# Designing a minibinder against a DUF4124 protein

The target is a DUF4124 domain-containing protein from Pseudomonadota.

Target sequence: MALLLASPPVHAEIHKCRQGERVVYQEFPCPTGSQSLAPPKAQPAPSAYEVEQARARAKNDIAAAEVLRKHVERTTKTQEKQRTAARKQETDCMHLLGKIEKTEAKASLGKNQKSTLKSDQRKYRKECGPI

Starting binder sequence: DKYNFVVKADKNISEKEFDILSDRAIRLLSQLPLEVFKKEPVEFILKSGAIVIAYYKKGYIYMYIYKQ

Predicted starting complex, target first:
């Protein structure tokens, strides 16, 4: 049962990753916090002639550079924002769990403490949930 | 020709870098079906860290290559 599946090279070279509504293709595995999707069925690589023709056109067409540069800048800021939010969520979840555990360790709880504990537990399951 | 690519790079990319990156980008993005590009712009990150933005317009797939 250990056909280690020297997986088809085409799938190893292209990964399709989703972060929320943003989809990115890349040559390396999807980063933590993004979803790996099935890539489209691969097509044959282009001939050397087709590659050379496309590169020649690239040197002669610079009209859209500023538009694409702004897209790059926006994408980079979005990635930084997403990474920062993920780190904050992890920290908040660790703090909330610590609060819950501290309250659960008490010998007795007043009415307000019991209500707060239930609220915190519900929030933890919703926002930090198992898995 | 199967796809009509037009490839251009950010002005900070040298001619030598462009030769390497454009060759790689074309080989990889040619493996995606044409309808992927027609549906929406494609963002592709190369192993080197360079980023390719590609979109379809009027029979051509335009690629912009840049480095962060």
């Amino acid at each position: 049962m250990a056909l280690l599946l020297a997986s088809p090279p085409v799938h190893a070279e292209i990964h399709k990753c989703r972060q929320g509504e943003r989809v990115v293709y890349q040559e390396f595995p999807c980063p933590t916090g993004s979803q790996s999707l099935a890539p489209p069925k691969a097509q044959p690589a282009p001939s050397a002639y087709e590659v050379e023709q496309a590169r020649a056109r690239a040197k002669n067409d610079i009209a859209a550079a500023e538009v694409l540069r702004k897209h790059v800048e926006r994408t980079t800021k979005t990635q930084e924002k997403q990474r920062t939010a993920a780190r904050k969520q992890e920290t908040d979840c660790m703090h909330l769990l610590g609060k819950i555990e501290k309250t659960e360790a008490k010998a007795s709880l007043g009415k307000n403490q019991k209500s707060t504990l239930k609220s915190d537990q519900r929030k933890y399951r919703k926002e930090c949930g198992p898995i | 020709d199967k796809y009509n690519f037009v490839v251009k790079a950010d002005k900070n990319i040298s001619e030598k870098e462009f030769d390497i990156l454009s060759d790689r980008a074309i080989r990889l993005l040619s493996q995606l079906p044409l309808e992927v590009f027609k549906k929406e712009p494609v963002e592709f990150i190369l192993k080197s860290g360079a980023i390719v933005i590609a979109y379809y317009k009027k029979g051509y797939i335009y690629m912009y290559i840049y480095k962060q």

All structures and effects described here are computed predictions, not experimental measurements.

## The loop at binder position 32 and the surrounding surface

Is the binder mutation Leu32→Phe harmful or helpful?

Prediction: Helpful, apparently. Both side chains rest against target Ile14 and Tyr25, and the larger aromatic ring may fill this nonpolar patch better. This mutant becomes the parent sequence, the best design so far and the basis for further mutations.

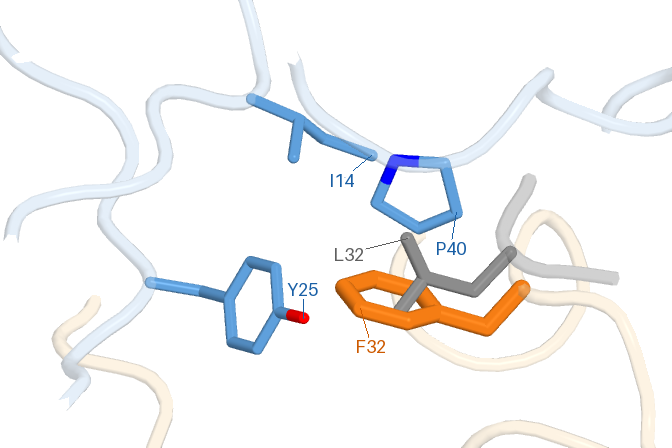
Leu32→Phe beside target Ile14, Tyr25 and Pro40, with the old side chain gray, the new one orange and target residues blue. The close-ups each come from a single predicted structure, whose polar contacts are dashed; the text follows the consensus of the predictions, so the two can differ.

Suppose Lys8→Ile, Ser22→Trp, Phe32→Tyr and Val42→Trp were introduced. What would happen to binding?

Prediction: It would probably weaken greatly. The binder shifts on the target. Tyr32 leaves target Tyr25, Ile8 has no steady partner, and both tryptophans find new contacts. Target Arg55 loses its hydrogen bond from position 22 and its salt bridge to binder Asp19. Added bulk may be responsible, but no single mutation can be blamed.

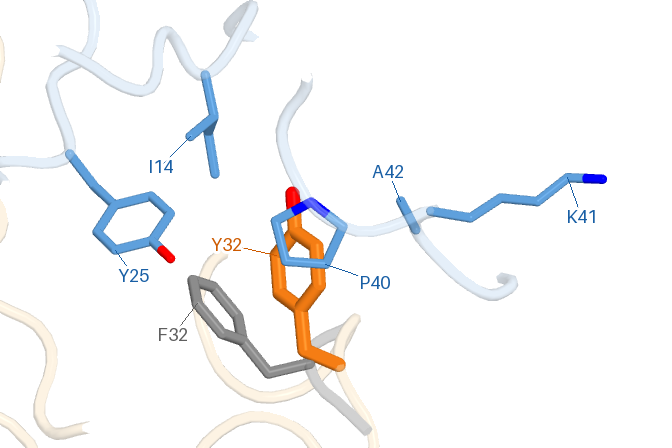
Phe32→Tyr with target Ile14, Tyr25, Pro40, Lys41 and Ala42.

Is the binder worse than the parent sequence after Lys8→Met, Asp23→Thr, Gln31→His and Ile53→Ser?

Prediction: Yes, it is expected to bind far worse. Helix residue Thr23 loses contact with target Arg55, and the small Ser53 gives up packing against target Val72. His31 keeps its backbone bond to target Gln43, and Met8 adds target Leu68, but these evidently do not compensate.

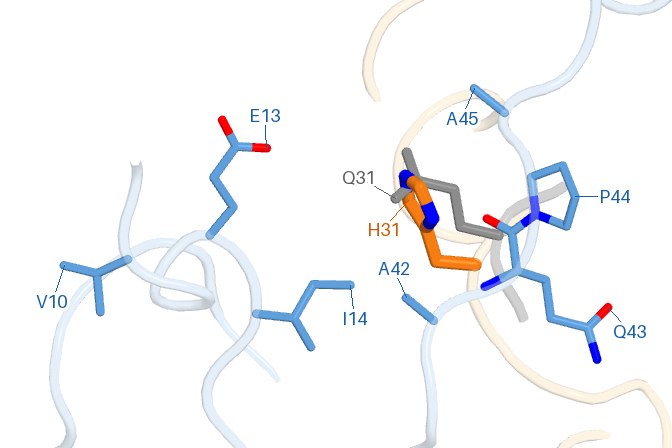
Gln31→His with target Ile14 and the loop from Ala42 to Ala45.

Are Val36→Tyr, Val42→Ala, Glu43→Trp and Ile45→Trp together harmful or helpful?

Prediction: Very harmful, apparently, with no reliable placement of the binder. In the parent, Glu43 and Ile45 pair their backbones with target Tyr25 and Glu27, and Glu43 forms a salt bridge with target Arg22. Val36 and Val42 touch target Pro40 and Tyr25, respectively. The combination may disrupt this strand pairing.

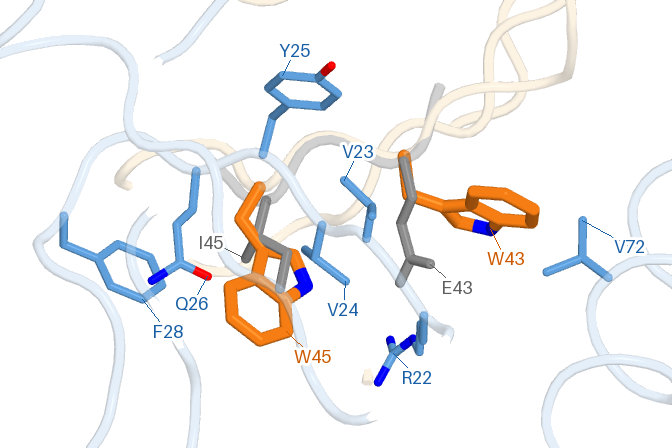
Ile45→Trp and Glu43→Trp overlaid on the parent's pose, near target Arg22 to Gln26 and Phe28.

Suppose Tyr3→Arg were introduced. What would happen to binding?

Prediction: It would probably weaken. Tyr3, in the binder's opening loop, hydrogen-bonds to target Gln43 and, through its backbone, to target Arg57. Arginine merely rests against Gln43, so the lost bonds plausibly explain the cost.

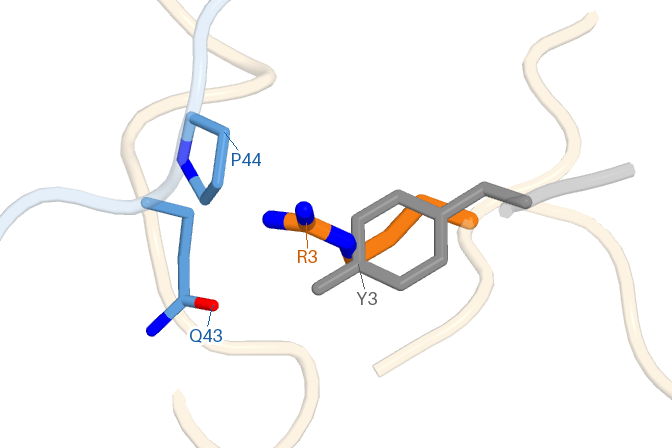
Tyr3→Arg beside target Gln43 and Pro44.

Is the binder worse than the parent sequence after Val6→Leu, Asp19→Gln, Leu28→Ala and Tyr64→Gly?

Prediction: Yes, it should bind far worse, and no dependable complex emerges. Glutamine lacks the charge for Asp19's salt bridge to target Arg55. Glycine removes the ring lying against target Leu68 and Arg69 and may destabilize its own strand. Contacts of Val6 with target Lys59 and Leu28 with target Glu27 are also at stake.

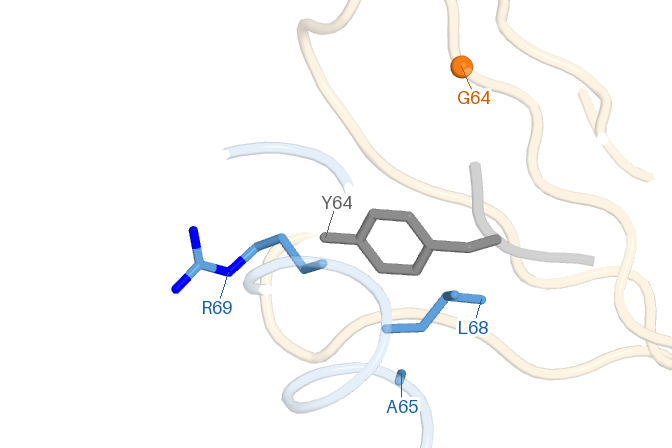
Tyr64→Gly overlaid on the parent's pose, near target Ala65, Leu68 and Arg69.

Is Phe32→Ile harmful or helpful?

Prediction: Very harmful, apparently. Isoleucine retains target Tyr25 but loses Ile14. Since leucine and phenylalanine reach both, shape seems to matter here as well as hydrophobicity.

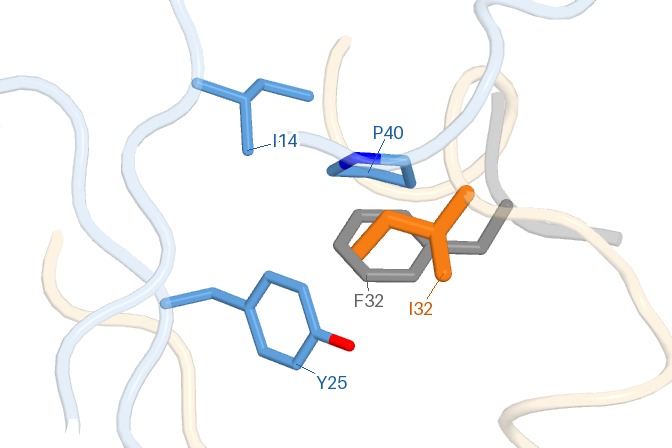
Phe32→Ile with target Ile14, Tyr25 and Pro40.

## Charged positions around the interface

Suppose Lys47→Phe were introduced. What would happen to binding?

Prediction: It would probably weaken sharply. This loop residue keeps its backbone bond and packing with target Glu27 and adds target Phe28, so its contacts do not explain the decline. Losing a positive charge near Glu27 may contribute.

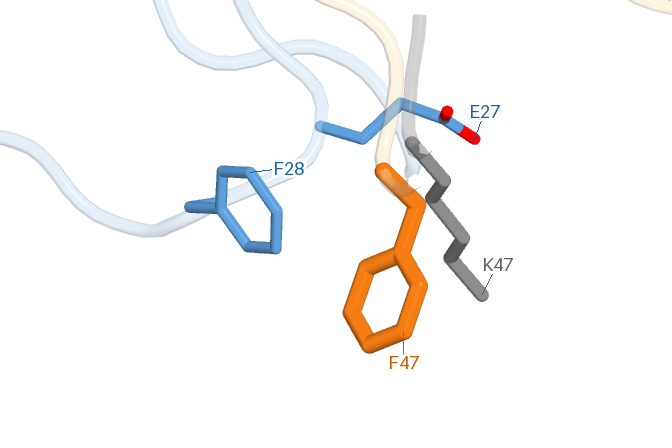
Lys47→Phe beside target Glu27 and Phe28.

Is the binder worse than the parent sequence after Lys8→Leu?

Prediction: Yes, it is expected to bind far worse, with no trustworthy pose. Lys8, on the first strand, touches only target Ala65 in the parent, too little to explain this. Its salt bridge to target Asp61 in the starting design suggests that charge may matter.

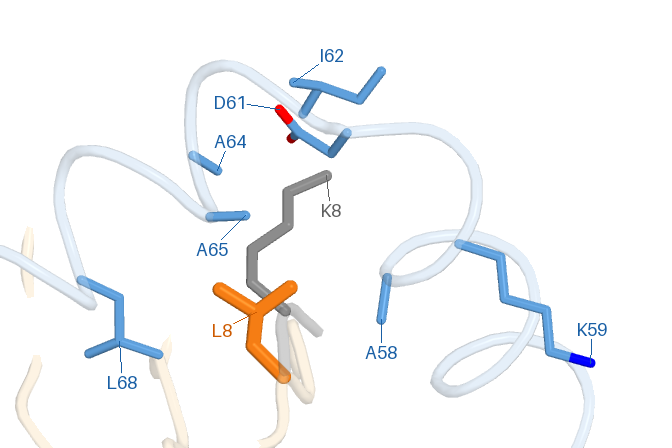
Lys8→Leu near target Asp61, Ile62, Ala65 and Leu68.

Is Asp23→Lys harmful or helpful?

Prediction: Helpful, apparently. This helix position keeps its contacts with target Val51 and Arg55 and gains a salt bridge to target Glu52. The longer, positive side chain seems to exploit a charge that aspartate would repel. This mutant becomes the parent sequence.

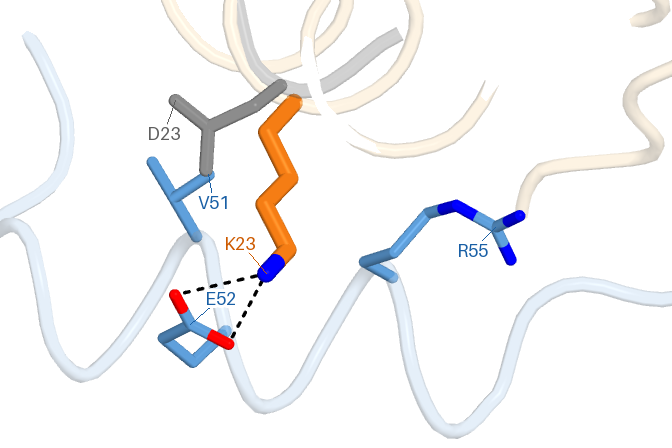
Asp23→Lys with target Val51, Glu52 and Arg55.

## The binder's sheet and long helix

Suppose Val6→Met were introduced. What would happen to binding?

Prediction: Probably little change at all. Either side chain lies against target Lys59 and Asp61, so methionine's extra length finds no new partner. The parent sequence is kept.

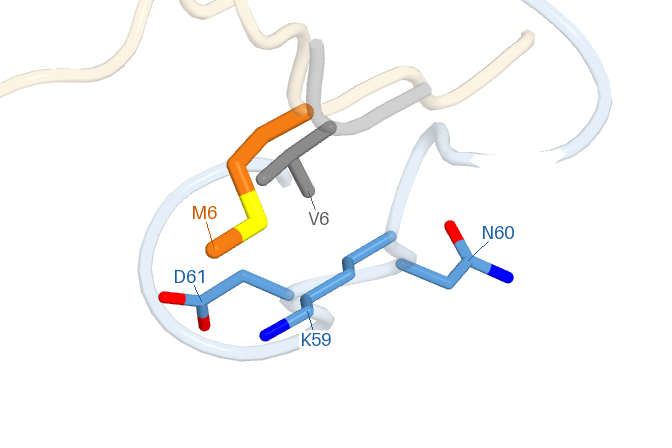
Val6→Met beside target Lys59, Asn60 and Asp61.

Is the binder worse than the parent sequence after Lys8→Arg, Arg27→Phe, Tyr55→Thr and Tyr64→Leu?

Prediction: No, it should bind about the same. Phe27 gives up a salt bridge to target Glu13 but keeps target Pro46 and Val51 and adds Ala45. Arg8 stays positive, Leu64 still meets target Leu68, and Thr55 only grazes the target. Gains and losses may cancel, and none of these mutations is carried forward.

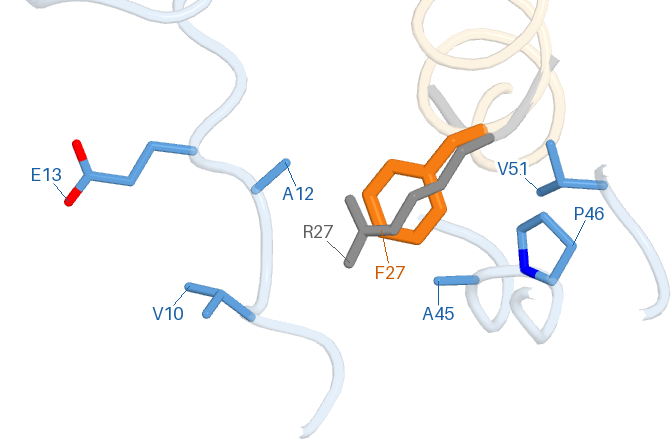
Arg27→Phe with target Glu13, Ala45, Pro46 and Val51.

Is Tyr60→Glu harmful or helpful?

Prediction: Very harmful, apparently, leaving the binding pose uncertain. Tyr60, on the last strand, leans on and hydrogen-bonds to target Lys59. Glutamate might seem a good partner for lysine, but the ring may be needed for packing, perhaps within the binder itself.

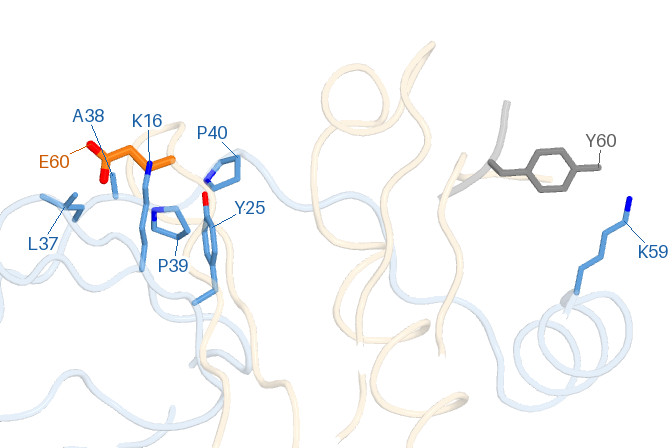
Tyr60→Glu overlaid on the parent's pose, near target Tyr25, Pro40 and Lys59.

Suppose Ile26→Val, Ser30→Ala, Glu43→Gln and Phe44→His were introduced. What would happen to binding?

Prediction: It would probably weaken greatly, and no credible pose is found. The mutations shorten Ile26 against target Val51, Ala54 and Arg55, remove a hydroxyl beside target Pro46, and neutralize the partner of target Arg22. They also put a polar ring where Phe44 meets target Ile14 and Tyr25 to Glu27. Their individual costs are unknown.

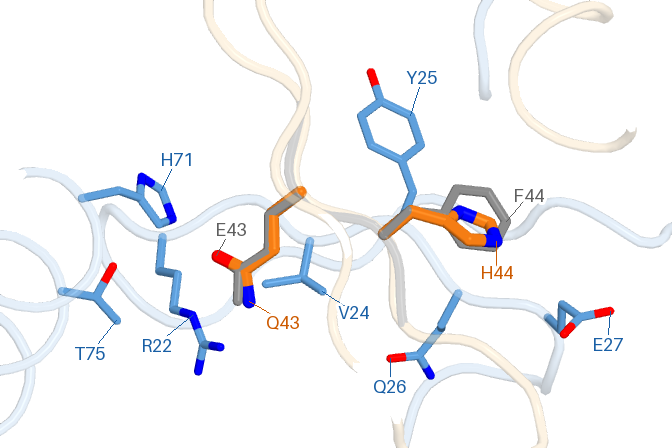
Phe44→His and Glu43→Gln overlaid on the parent's pose, near target Arg22 and Val24 to Glu27.

Is the binder worse than the parent sequence after Arg27→Glu?

Prediction: Yes, it is expected to bind worse. The salt bridge to target Glu13 disappears, and glutamate hardly reaches target Pro46 and Val51. Phenylalanine was tolerated here alongside other mutations, so lost packing or the negative charge may matter more than the salt bridge.

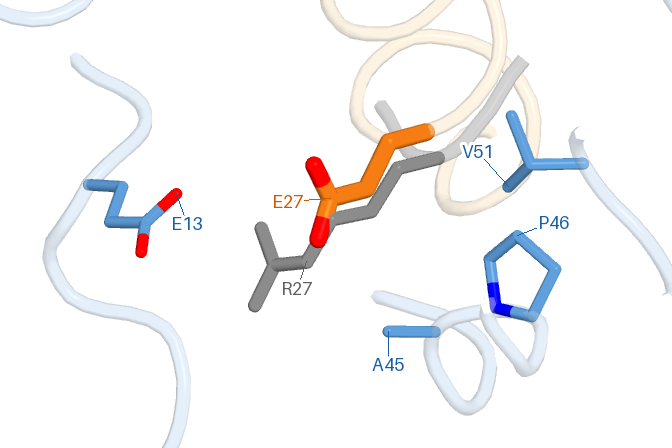
Arg27→Glu with target Glu13, Ala45, Pro46 and Val51.

## The loops and strand edges

Are Asn4→Glu, Phe32→Leu, Pro33→Val and Tyr64→Trp together harmful or helpful?

Prediction: Very harmful, apparently, with no convincing complex. Leu32 reverses an earlier gain, yet the starting design docked with leucine, so the other mutations probably contribute. Valine may loosen the loop where Pro33 meets target Pro40, and tryptophan adds bulk by target Ala65 and Leu68. Asn4 only brushed target Arg57.

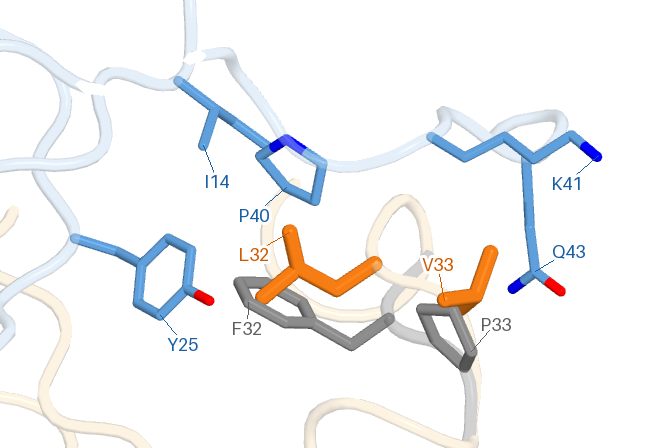
Phe32→Leu and Pro33→Val with target Ile14, Tyr25, Pro40 and Gln43.

Suppose Asp1→Thr, Val7→Ile, Leu28→Gln and Ile53→Arg were introduced. What would happen to binding?

Prediction: It would likely improve. Where Asp1 had no steady partner, Thr1 meets target Pro46 and makes a backbone hydrogen bond to target Arg57. Gln28 adds a hydrogen bond to target Glu27, and Ile7 preserves contact with target Ala58 and backbone pairing with Lys59. Arg53 leaves target His71 and scarcely touches Val72. The new bonds may explain the gain, though no mutation is isolated. All four enter the parent sequence.

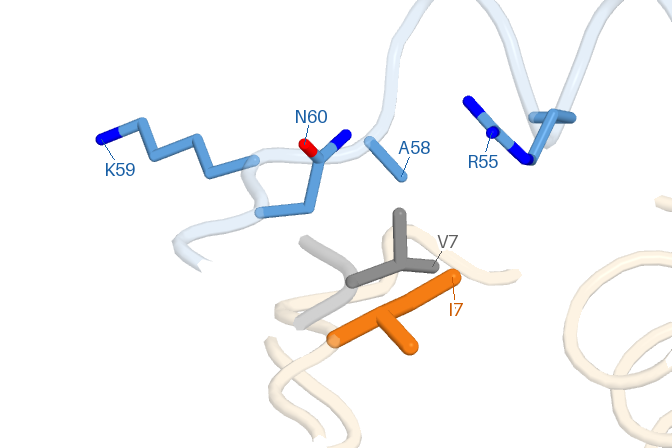
Val7→Ile near target Arg55, Ala58, Lys59 and Asn60.

Is the binder worse than the parent sequence after Val6→Asp, Ala9→Met, Lys23→Asp and Phe44→Ile?

Prediction: Yes, it should bind far worse, in a shifted pose. Asp6 brings a like charge near target Asp61, Asp23 forfeits the salt bridge to target Glu52, and Ile44 retains only target Tyr25. Position 9 has no steady contact either way. Repulsion and lost packing probably act together.

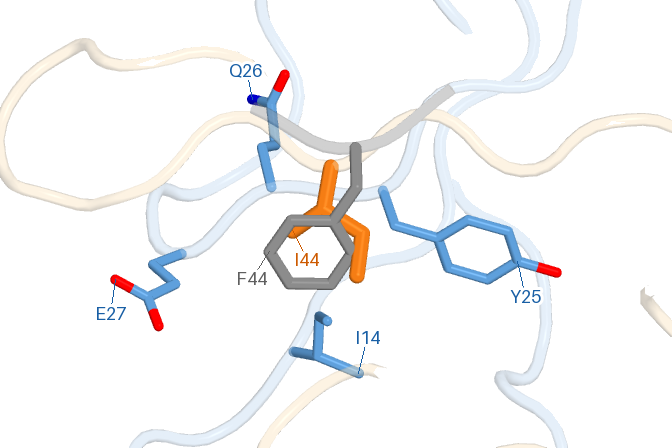
Phe44→Ile with target Ile14, Tyr25, Gln26 and Glu27.

## What this target wants

The best design carries Asp1→Thr, Val7→Ile, Asp23→Lys, Leu28→Gln, Leu32→Phe and Ile53→Arg. It is predicted to bind far better than the starting binder, with a confidently modelled interface.

Final binder sequence: TKYNFVIKADKNISEKEFDILSKRAIRQLSQFPLEVFKKEPVEFILKSGAIVRAYYKKGYIYMYIYKQ

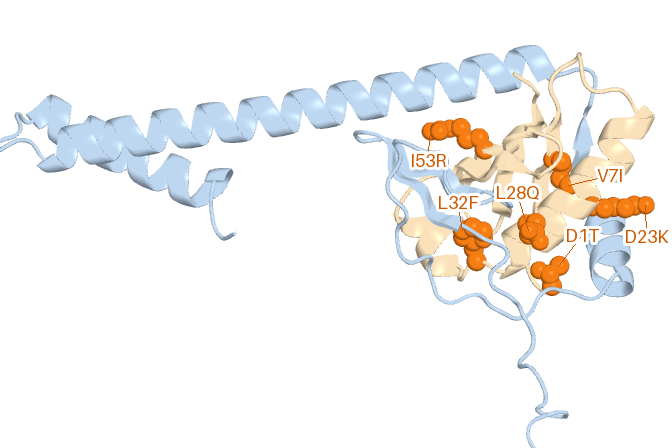
The final complex, with the target pale blue, the binder pale orange and side chains that differ from the start as orange spheres.

The predictions favor phenylalanine at binder position 32, against target Ile14 and Tyr25, and lysine at 23, opposite target Glu52. Single mutations also support keeping Tyr3, Lys8, Lys47 and Tyr60, and a side chain at 27 large enough to reach target Pro46.

Less directly, they favor retaining the paired strand of binder Glu43, Phe44 and Ile45, with an acid facing target Arg22 and a nonpolar ring beside target Tyr25. The same holds for binder Asp19 and Ile26 around target Arg55, the backbone pairing of binder residues 5 and 7 with target Lys59, and the polar Gln28 beside target Glu27.

They disfavor isoleucine at binder position 32, acids at 23, 27 and 60, and nonpolar replacements for the lysines at 8 and 47. Several bulky substitutions at once along the paired strand also look risky.